# Interface substitutions in a nanobody against an Aquimarina DUF4296 protein

A helical tyrosine, with a pair of valines about one turn away, marked the binding site on the target, a DUF4296 domain-containing protein from Aquimarina. The binder was a nanobody (VHH), and both chains are numbered sequentially. All structures and effects on binding described here were predicted by computation, not measured.

Target: MRKLLLFTFVISFLTVISCSQDEETTQVSLAEKEYLVKQTIIEFNNSAVKTGKYEAFIKDVSQKSVTAPLSQTELETMVQGFLGDQTQAFLDVYYQLVVLNLTPEEFYSIAYQFEYLRLNVKMRSNKNSGCCDASDSVGANYKELGALLNWACGCQEQ

Starting nanobody: QVQLQESGGGLVQAGGSLRLSCAASGTTFGIVATGWYRQAPGKERELVAGIIRDGKTLYADSVKSRFTISRDNAKNTVYLQMNSLKPEDTAVYYCAAIDRDDAYLRYWGQGTQVTVSS

Predicted structure:
Amino acid sequence: MRKLLLFTFVISFLTVISCSQDEETTQVSLAEKEYLVKQTIIEFNNSAVKTGKYEAFIKDVSQKSVTAPLSQTELETMVQGFLGDQTQAFLDVYYQLVVLNLTPEEFYSIAYQFEYLRLNVKMRSNKNSGCCDASDSVGANYKELGALLNWACGCQEQ
Amino acid sequence: QVQLQESGGGLVQAGGSLRLSCAASGTTFGIVATGWYRQAPGKERELVAGIIRDGKTLYADSVKSRFTISRDNAKNTVYLQMNSLKPEDTAVYYCAAIDRDDAYLRYWGQGTQVTVSS
């Protein structure tokens, strides 16, 4: 009786372990993508409020591109400077977003759920400063940052 | 400049294991994230796993529980431990990295072949 109980107990543990399943997908889950996009927006807003650098960056990119497209080197210097001014909390989620490697279209399709988060930062932005043109210039070489800025500028609204 | 070199690929039977290494050389102190990507013939390159400097990890659903990404900072090396390998895992595996204040994956390795036979 005691040997039979130990054998039954061991079999029960093995059957519980063997019941786990992996779902076959080729991509990070939609829920994980939605989480990262939401956290990136939240931390972008927090960083923009704390540092006060977002509007100046948009203005600088817009002004420097008035007569001709920015060179890749000049844009890279400006983007590196902007990212270097941001909070570590923003940069940490932004690097996850970059590793995730979403297309701009994927980003927008997810980010529309979070339009209620846009108001506090963008209502202080002056869209007359060329916000959409600046975000398009960034997006030519930096798809994730460009998509975030395009969304923040409201450029994908119909 | 950063150079990335993948190693540890090869031929393995289904159910087997491999450990891939992504060794970084050059000005590596600025790397803030590293990812493993794979490309099977005729397919788009896809994320397998990523690791951020703070230790956070990302996994494709198809490899969760089977693959583990880890980092050895003293060796400037990121590892991908691949267990319970399936024929569907057959691909060229690439590592890529992003530097501090970069907005994109700037550095890419040359790739290492993984072939899983039935």

Initially, nanobody Val32, Ile52 and Ile98 gathered around target Tyr95, while framework residues Tyr37 and Leu47 met target Val99. Each design was made from the template, meaning the best nanobody up to that point.

## CDR2 and CDR3 on the target helices

The first design changed isoleucine 52 to phenylalanine and alanine 103 to glycine, and was expected to be a stronger binder. In CDR2, the larger ring kept isoleucine's contacts with target Tyr95 and Gln96 and also reached Val99. In CDR3, Ala103 had made a backbone hydrogen bond to target Tyr94 and rested on Leu145, whereas glycine only grazed target Gln80, Leu83 and Tyr142. The nanobody shifted, bringing its framework against target Asn101 and Thr103. Both substitutions entered the template, their separate effects unknown.

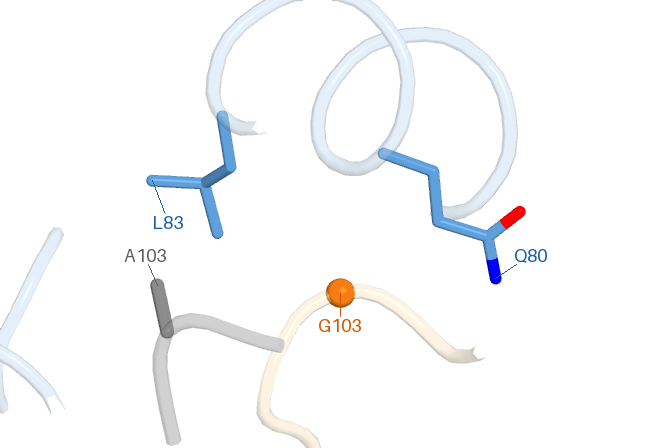
Alanine 103 (gray, old) to glycine (orange, new) near target Gln80 and Leu83 (blue), with the old binder overlaid on the new pose. The close-ups each come from a single predicted structure, whose polar contacts are dashed; the text follows the consensus of the predictions, so the two can differ.

Changing leucine 58 to serine, aspartate 102 to serine and arginine 106 to methionine gave a much weaker predicted binder. Leu58 had lain against target Thr26 and Val28, and Asp102 had made only glancing contacts. Arg106, although near the positive target Lys143, had formed a salt bridge with Glu144 and hydrogen bonds to Asn101 and the Val98 backbone. The design could not be placed reliably, so its contacts were unknown.

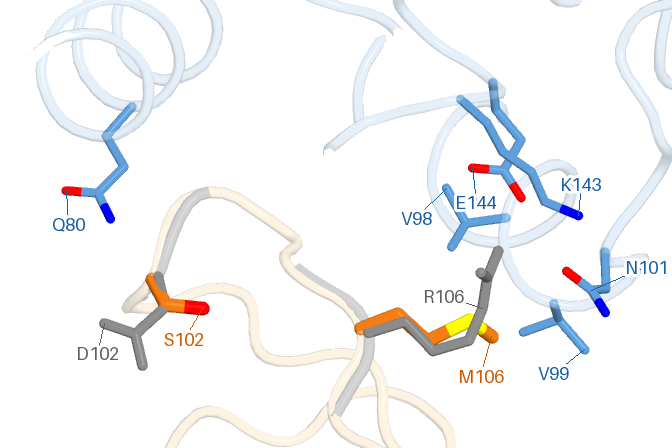
Arginine 106 to methionine and aspartate 102 to serine, overlaid on the earlier pose, with target Gln80, Val98, Asn101 and Glu144.

A much weaker binder was also expected from leucine 105 to isoleucine with arginine 106 to tyrosine. Position 105 lost its contact with target Tyr142, and Tyr106 merely brushed target Tyr95 in place of arginine's polar network. The nanobody moved, losing framework hydrogen bonds to target Val99 and Asn101.

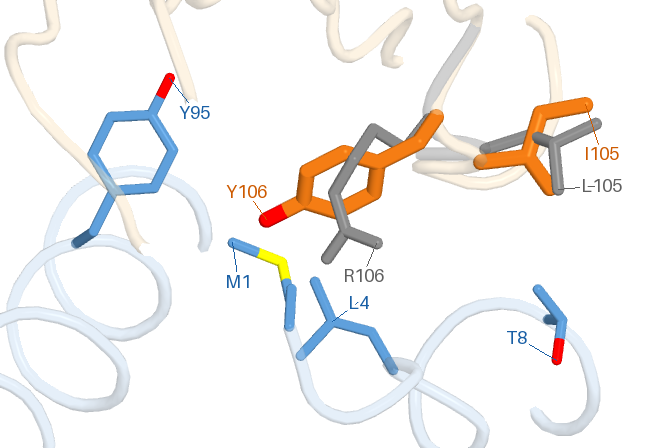
Arginine 106 to tyrosine and leucine 105 to isoleucine in the new pose, with target Met1, Leu4, Thr8 and Tyr95.

The design pairing leucine 105 to tyrosine with arginine 106 to glutamine was expected to bind more weakly. It adopted a different pose in which neither new residue held a stable contact. Glutamine can donate hydrogen bonds but lacks the charge to pair with target Glu144.

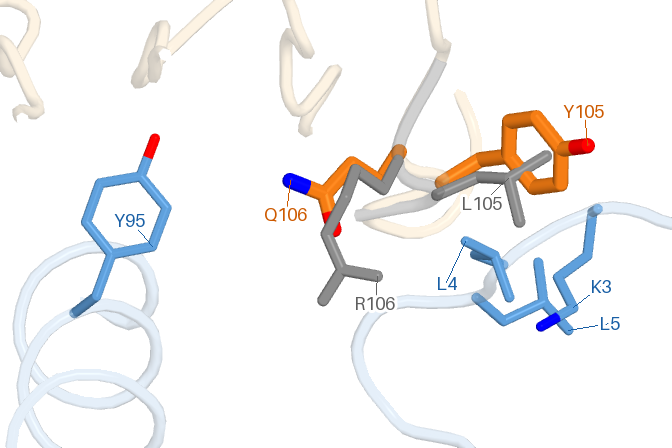
Arginine 106 to glutamine and leucine 105 to tyrosine in the new pose, with target Lys3, Leu4, Leu5 and Tyr95.

With glycine 103 to lysine and arginine 106 to tyrosine, expected binding was far weaker. The nanobody sat differently, with Lys103 skimming target Gln27 and Tyr106 skimming target Tyr95 and Gln96. A positive charge elsewhere in CDR3 apparently did not replace the arginine.

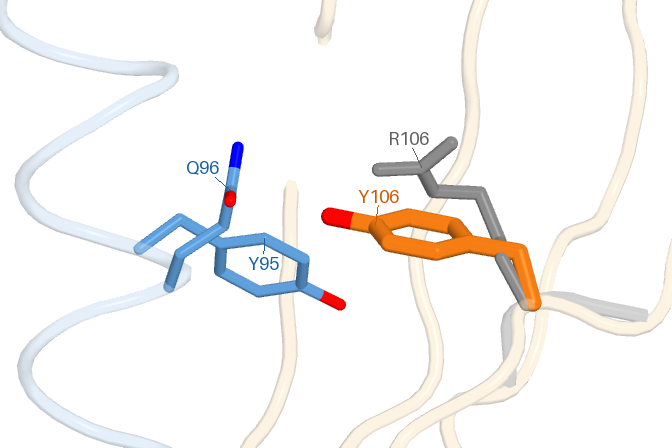
Arginine 106 to tyrosine in the new pose, with target Tyr95 and Gln96.

Arginine 106 to tryptophan, made alone, was expected to give a much weaker binder. No dependable pose emerged, but the bulky, neutral ring probably could not reproduce arginine's interactions with target Asn101 and Glu144.

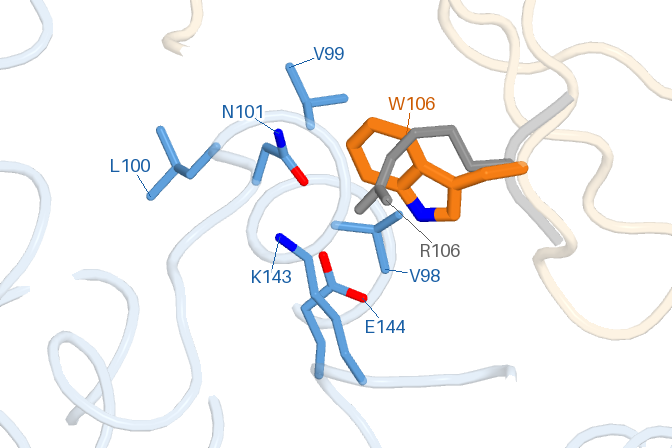
Arginine 106 to tryptophan, overlaid on the earlier pose, with target Val98, Asn101, Lys143 and Glu144.

## The middle of CDR3, and CDR1

Changing aspartate 102 to threonine produced a stronger predicted binder. Aspartate had only lightly touched target Gln80 and Tyr142, whereas Thr102 formed a backbone hydrogen bond to that tyrosine. Nanobody Arg106 also settled against target Asn101. The small, branched side chain may have favored a better-fitting loop shape, and it was carried forward.

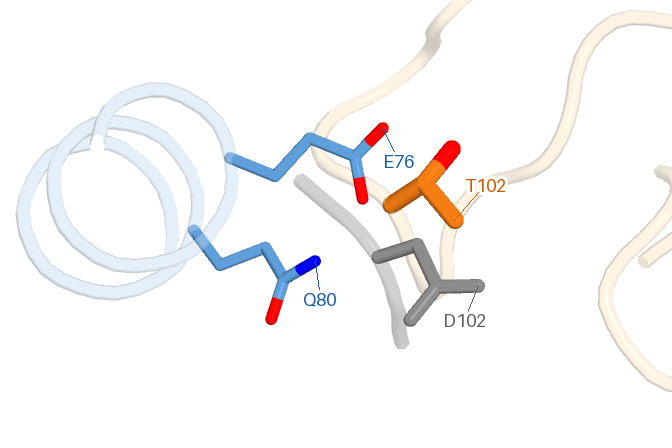
Aspartate 102 to threonine, with target Glu76 and Gln80.

Phenylalanine 29 to serine left expected binding essentially unchanged. Neither side chain at this CDR1 position engaged the target consistently, and the template kept phenylalanine.

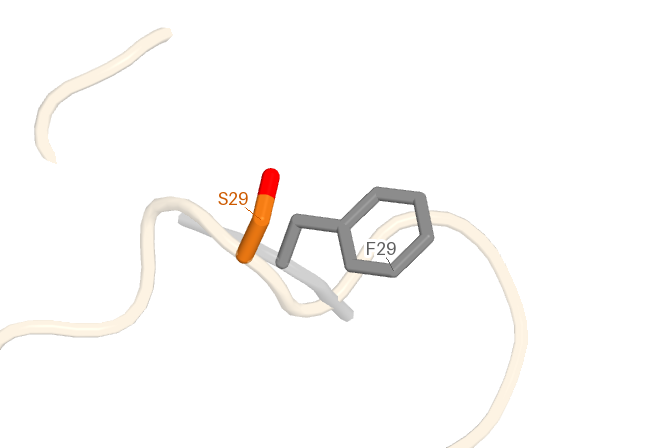
Phenylalanine 29 to serine, with no target residue near enough to draw.

Threonine 102 to asparagine was expected to make a weaker binder. A hydrogen bond to target Gln80 replaced the backbone bond to Tyr142. Although nanobody Ala33 gained contact with target Tyr95, nanobody Asp101 lost its backbone bond to target Gln80, and nanobody Tyr104 left target Leu83. The new bond seemingly came at the expense of the surrounding loop.

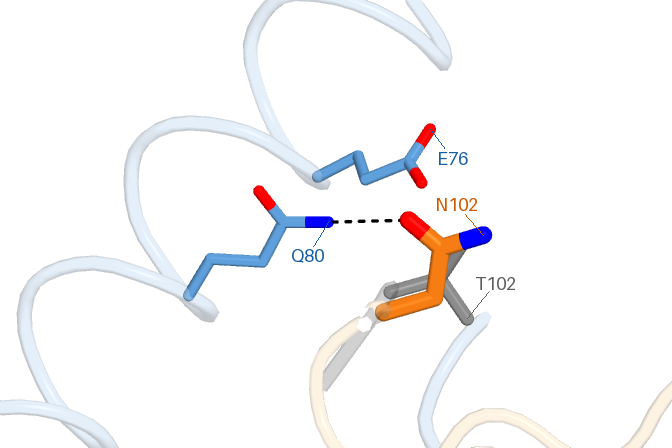
Threonine 102 to asparagine, with target Glu76 and Gln80.

## Loops around target Val99, Tyr142 and Thr26

Together, threonine 28 to isoleucine, lysine 56 to valine and isoleucine 98 to valine weakened predicted binding. Position 28 had no lasting contact before or after, and position 56 lost only a faint one with target Phe7. The shorter side chain at 98 still met target Val98 but no longer reached Val99, a plausible though unisolated cause.

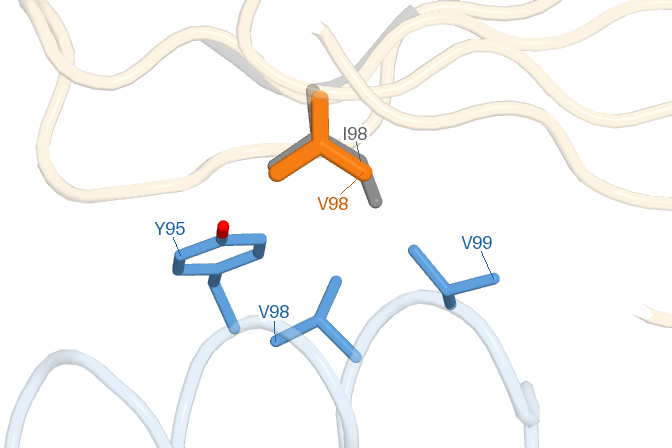
Isoleucine 98 to valine, with target Tyr95, Val98 and Val99.

The next design combined phenylalanine 52 to isoleucine, lysine 56 to tyrosine and leucine 105 to isoleucine, and was expected to be a far weaker binder. In a shifted pose, Ile52 kept target Gln96 but lost Tyr95 and Val99. Nanobody Tyr56 gained target Gln96, while position 105 exchanged target Asn141 for Glu76 and retained Tyr142. These additions may have been poor compensation for the phenylalanine's hydrophobic coverage.

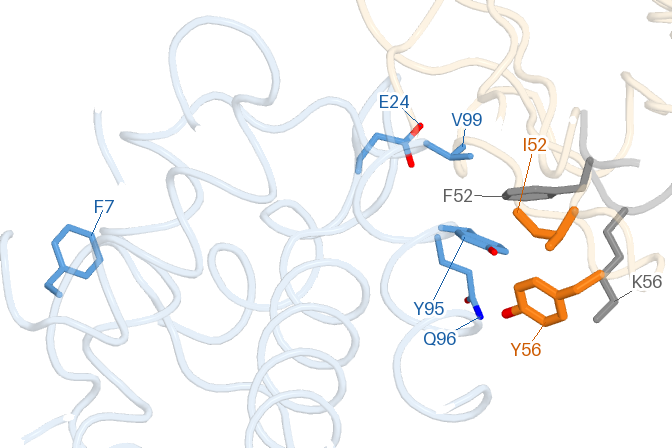
Phenylalanine 52 to isoleucine and lysine 56 to tyrosine, with target Phe7, Tyr95, Gln96 and Val99.

Combining threonine 28 to isoleucine, glycine 50 to serine and leucine 105 to tyrosine was expected to yield a stronger binder. Ile28 remained without a stable contact, Ser50 came just within reach of target Val99, and Tyr105 lay against target Tyr142 while giving up leucine's contact with Asn141. Pairing aromatic rings may have helped, but the contacts did not clearly explain the gain. All three substitutions joined the template.

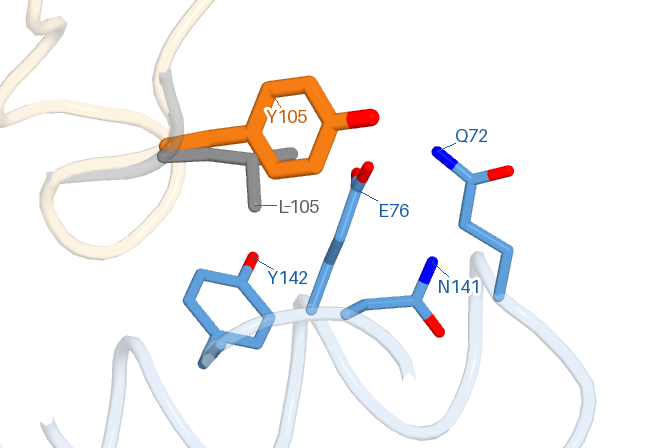
Leucine 105 to tyrosine, with target Gln72, Glu76, Asn141 and Tyr142.

After threonine 57 to asparagine and threonine 102 to leucine, the expected result was a weaker binder. Leu102 preserved the backbone hydrogen bond to target Tyr142. In CDR2, Asn57 lost the backbone bond to target Thr26 and only grazed that residue and Glu23. This loss could explain the decline, although leucine may have contributed.

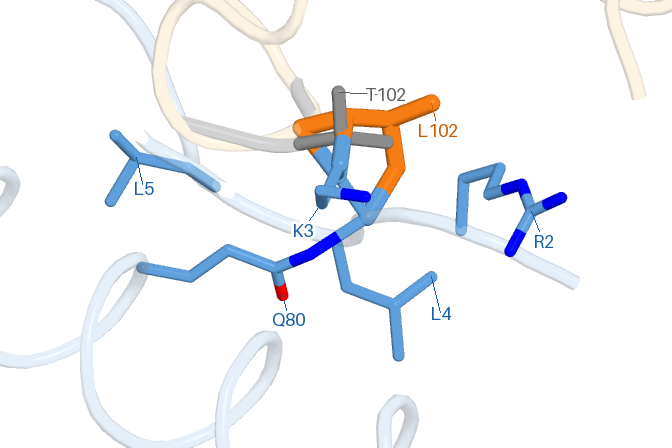
Threonine 102 to leucine in the new pose, with target Arg2, Lys3, Leu4, Leu5 and Gln80.

## CDR3 and its neighboring contacts

Arginine 106 to tyrosine, now on its own, was expected to give a much weaker binder. Tyrosine still rested on target Val98 and hydrogen-bonded to its backbone, but the Asn101 contacts and Glu144 salt bridge disappeared. Nanobody Trp108 also left target Asn101. This suggested that arginine's value lay largely in its charged, hydrogen-bonding tip.

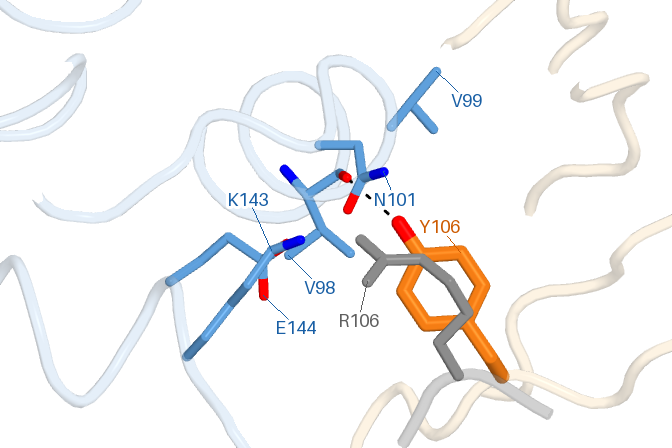
Arginine 106 to tyrosine, with target Val98, Asn101, Lys143 and Glu144.

Serine 50 to glycine, threonine 57 to valine and tyrosine 105 to glutamate sharply weakened expected binding. Position 50 lost its slight contact with target Val99, position 57 its backbone bond to target Thr26, and nanobody Trp108 its contact with target Asn101. Glu105 stayed against target Tyr142 and even added a hydrogen bond. Its charge may have been costly to shield from water, but no single cause was isolated.

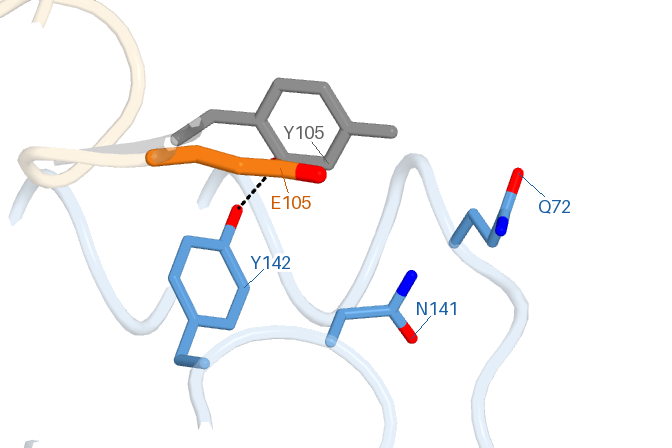
Tyrosine 105 to glutamate, with target Gln72, Asn141 and Tyr142.

For threonine 102 to tryptophan, the prediction was a far weaker binder. The ring leaned on target Gln80, and the backbone bond to Tyr142 vanished. The nanobody shifted, gaining contacts along the target's Tyr95 helix, but its Tyr37 lost target Val99 and Asn101, and its Ile98 lost target Val98. Tryptophan was probably too large for the earlier fit.

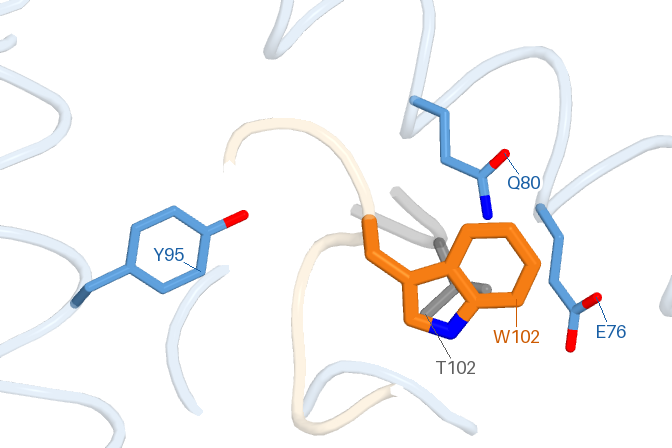
Threonine 102 to tryptophan, with target Glu76, Gln80 and Tyr95.

Isoleucine 98 to threonine was likewise expected to make a much weaker binder. Isoleucine had covered target Val98 and Val99, whereas the smaller, polar threonine held no stable contact. As the pose shifted, nanobody Arg106 stopped packing against target Val98, and nanobody Trp108 against target Asn101. The valine pair appeared to need a sizeable hydrophobic partner.

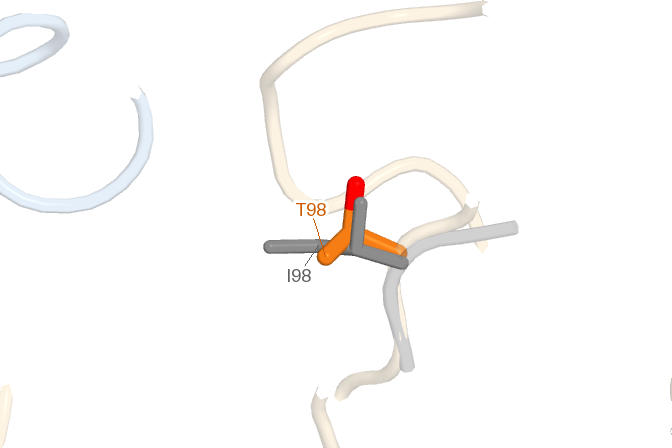
Isoleucine 98 to threonine in the new pose, with no target residue near enough to draw.

## The whole interface

The best design carried Ile28, Ser50, Phe52, Thr102, Gly103 and Tyr105. It was expected to be a much stronger binder than the starting nanobody, and its interface was predicted with confidence.

Final nanobody: QVQLQESGGGLVQAGGSLRLSCAASGTIFGIVATGWYRQAPGKERELVASIFRDGKTLYADSVKSRFTISRDNAKNTVYLQMNSLKPEDTAVYYCAAIDRDTGYYRYWGQGTQVTVSS

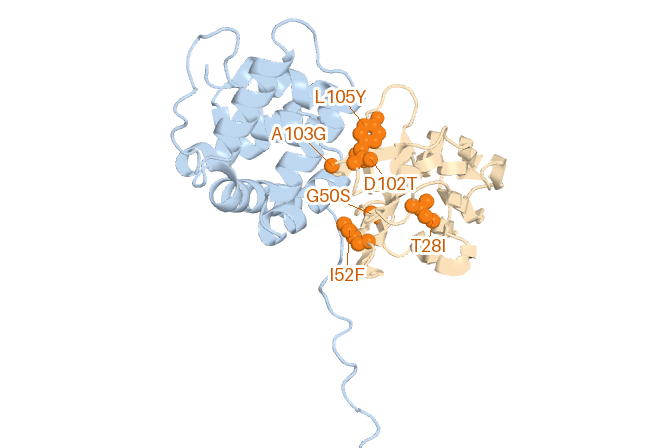
The final complex, with the target pale blue, the nanobody pale orange and side chains differing from the start as orange spheres.

The predictions favored hydrophobic coverage of target Tyr95, Val98 and Val99, supplied by isoleucine at nanobody position 98 and, on evidence from combined substitutions, phenylalanine at 52. Beside this patch, they consistently favored arginine at 106, linking the target's Val98 backbone, Asn101 and Glu144. Near target Tyr142, the preferred design had a compact threonine at 102 and a tyrosine at 105. Support for that tyrosine, for glycine at 103 and for threonine at 57 beside target Thr26 came only from combined changes. The predictions argued most directly against a neutral aromatic residue at 106, a small polar one at 98, and asparagine or bulky tryptophan at 102.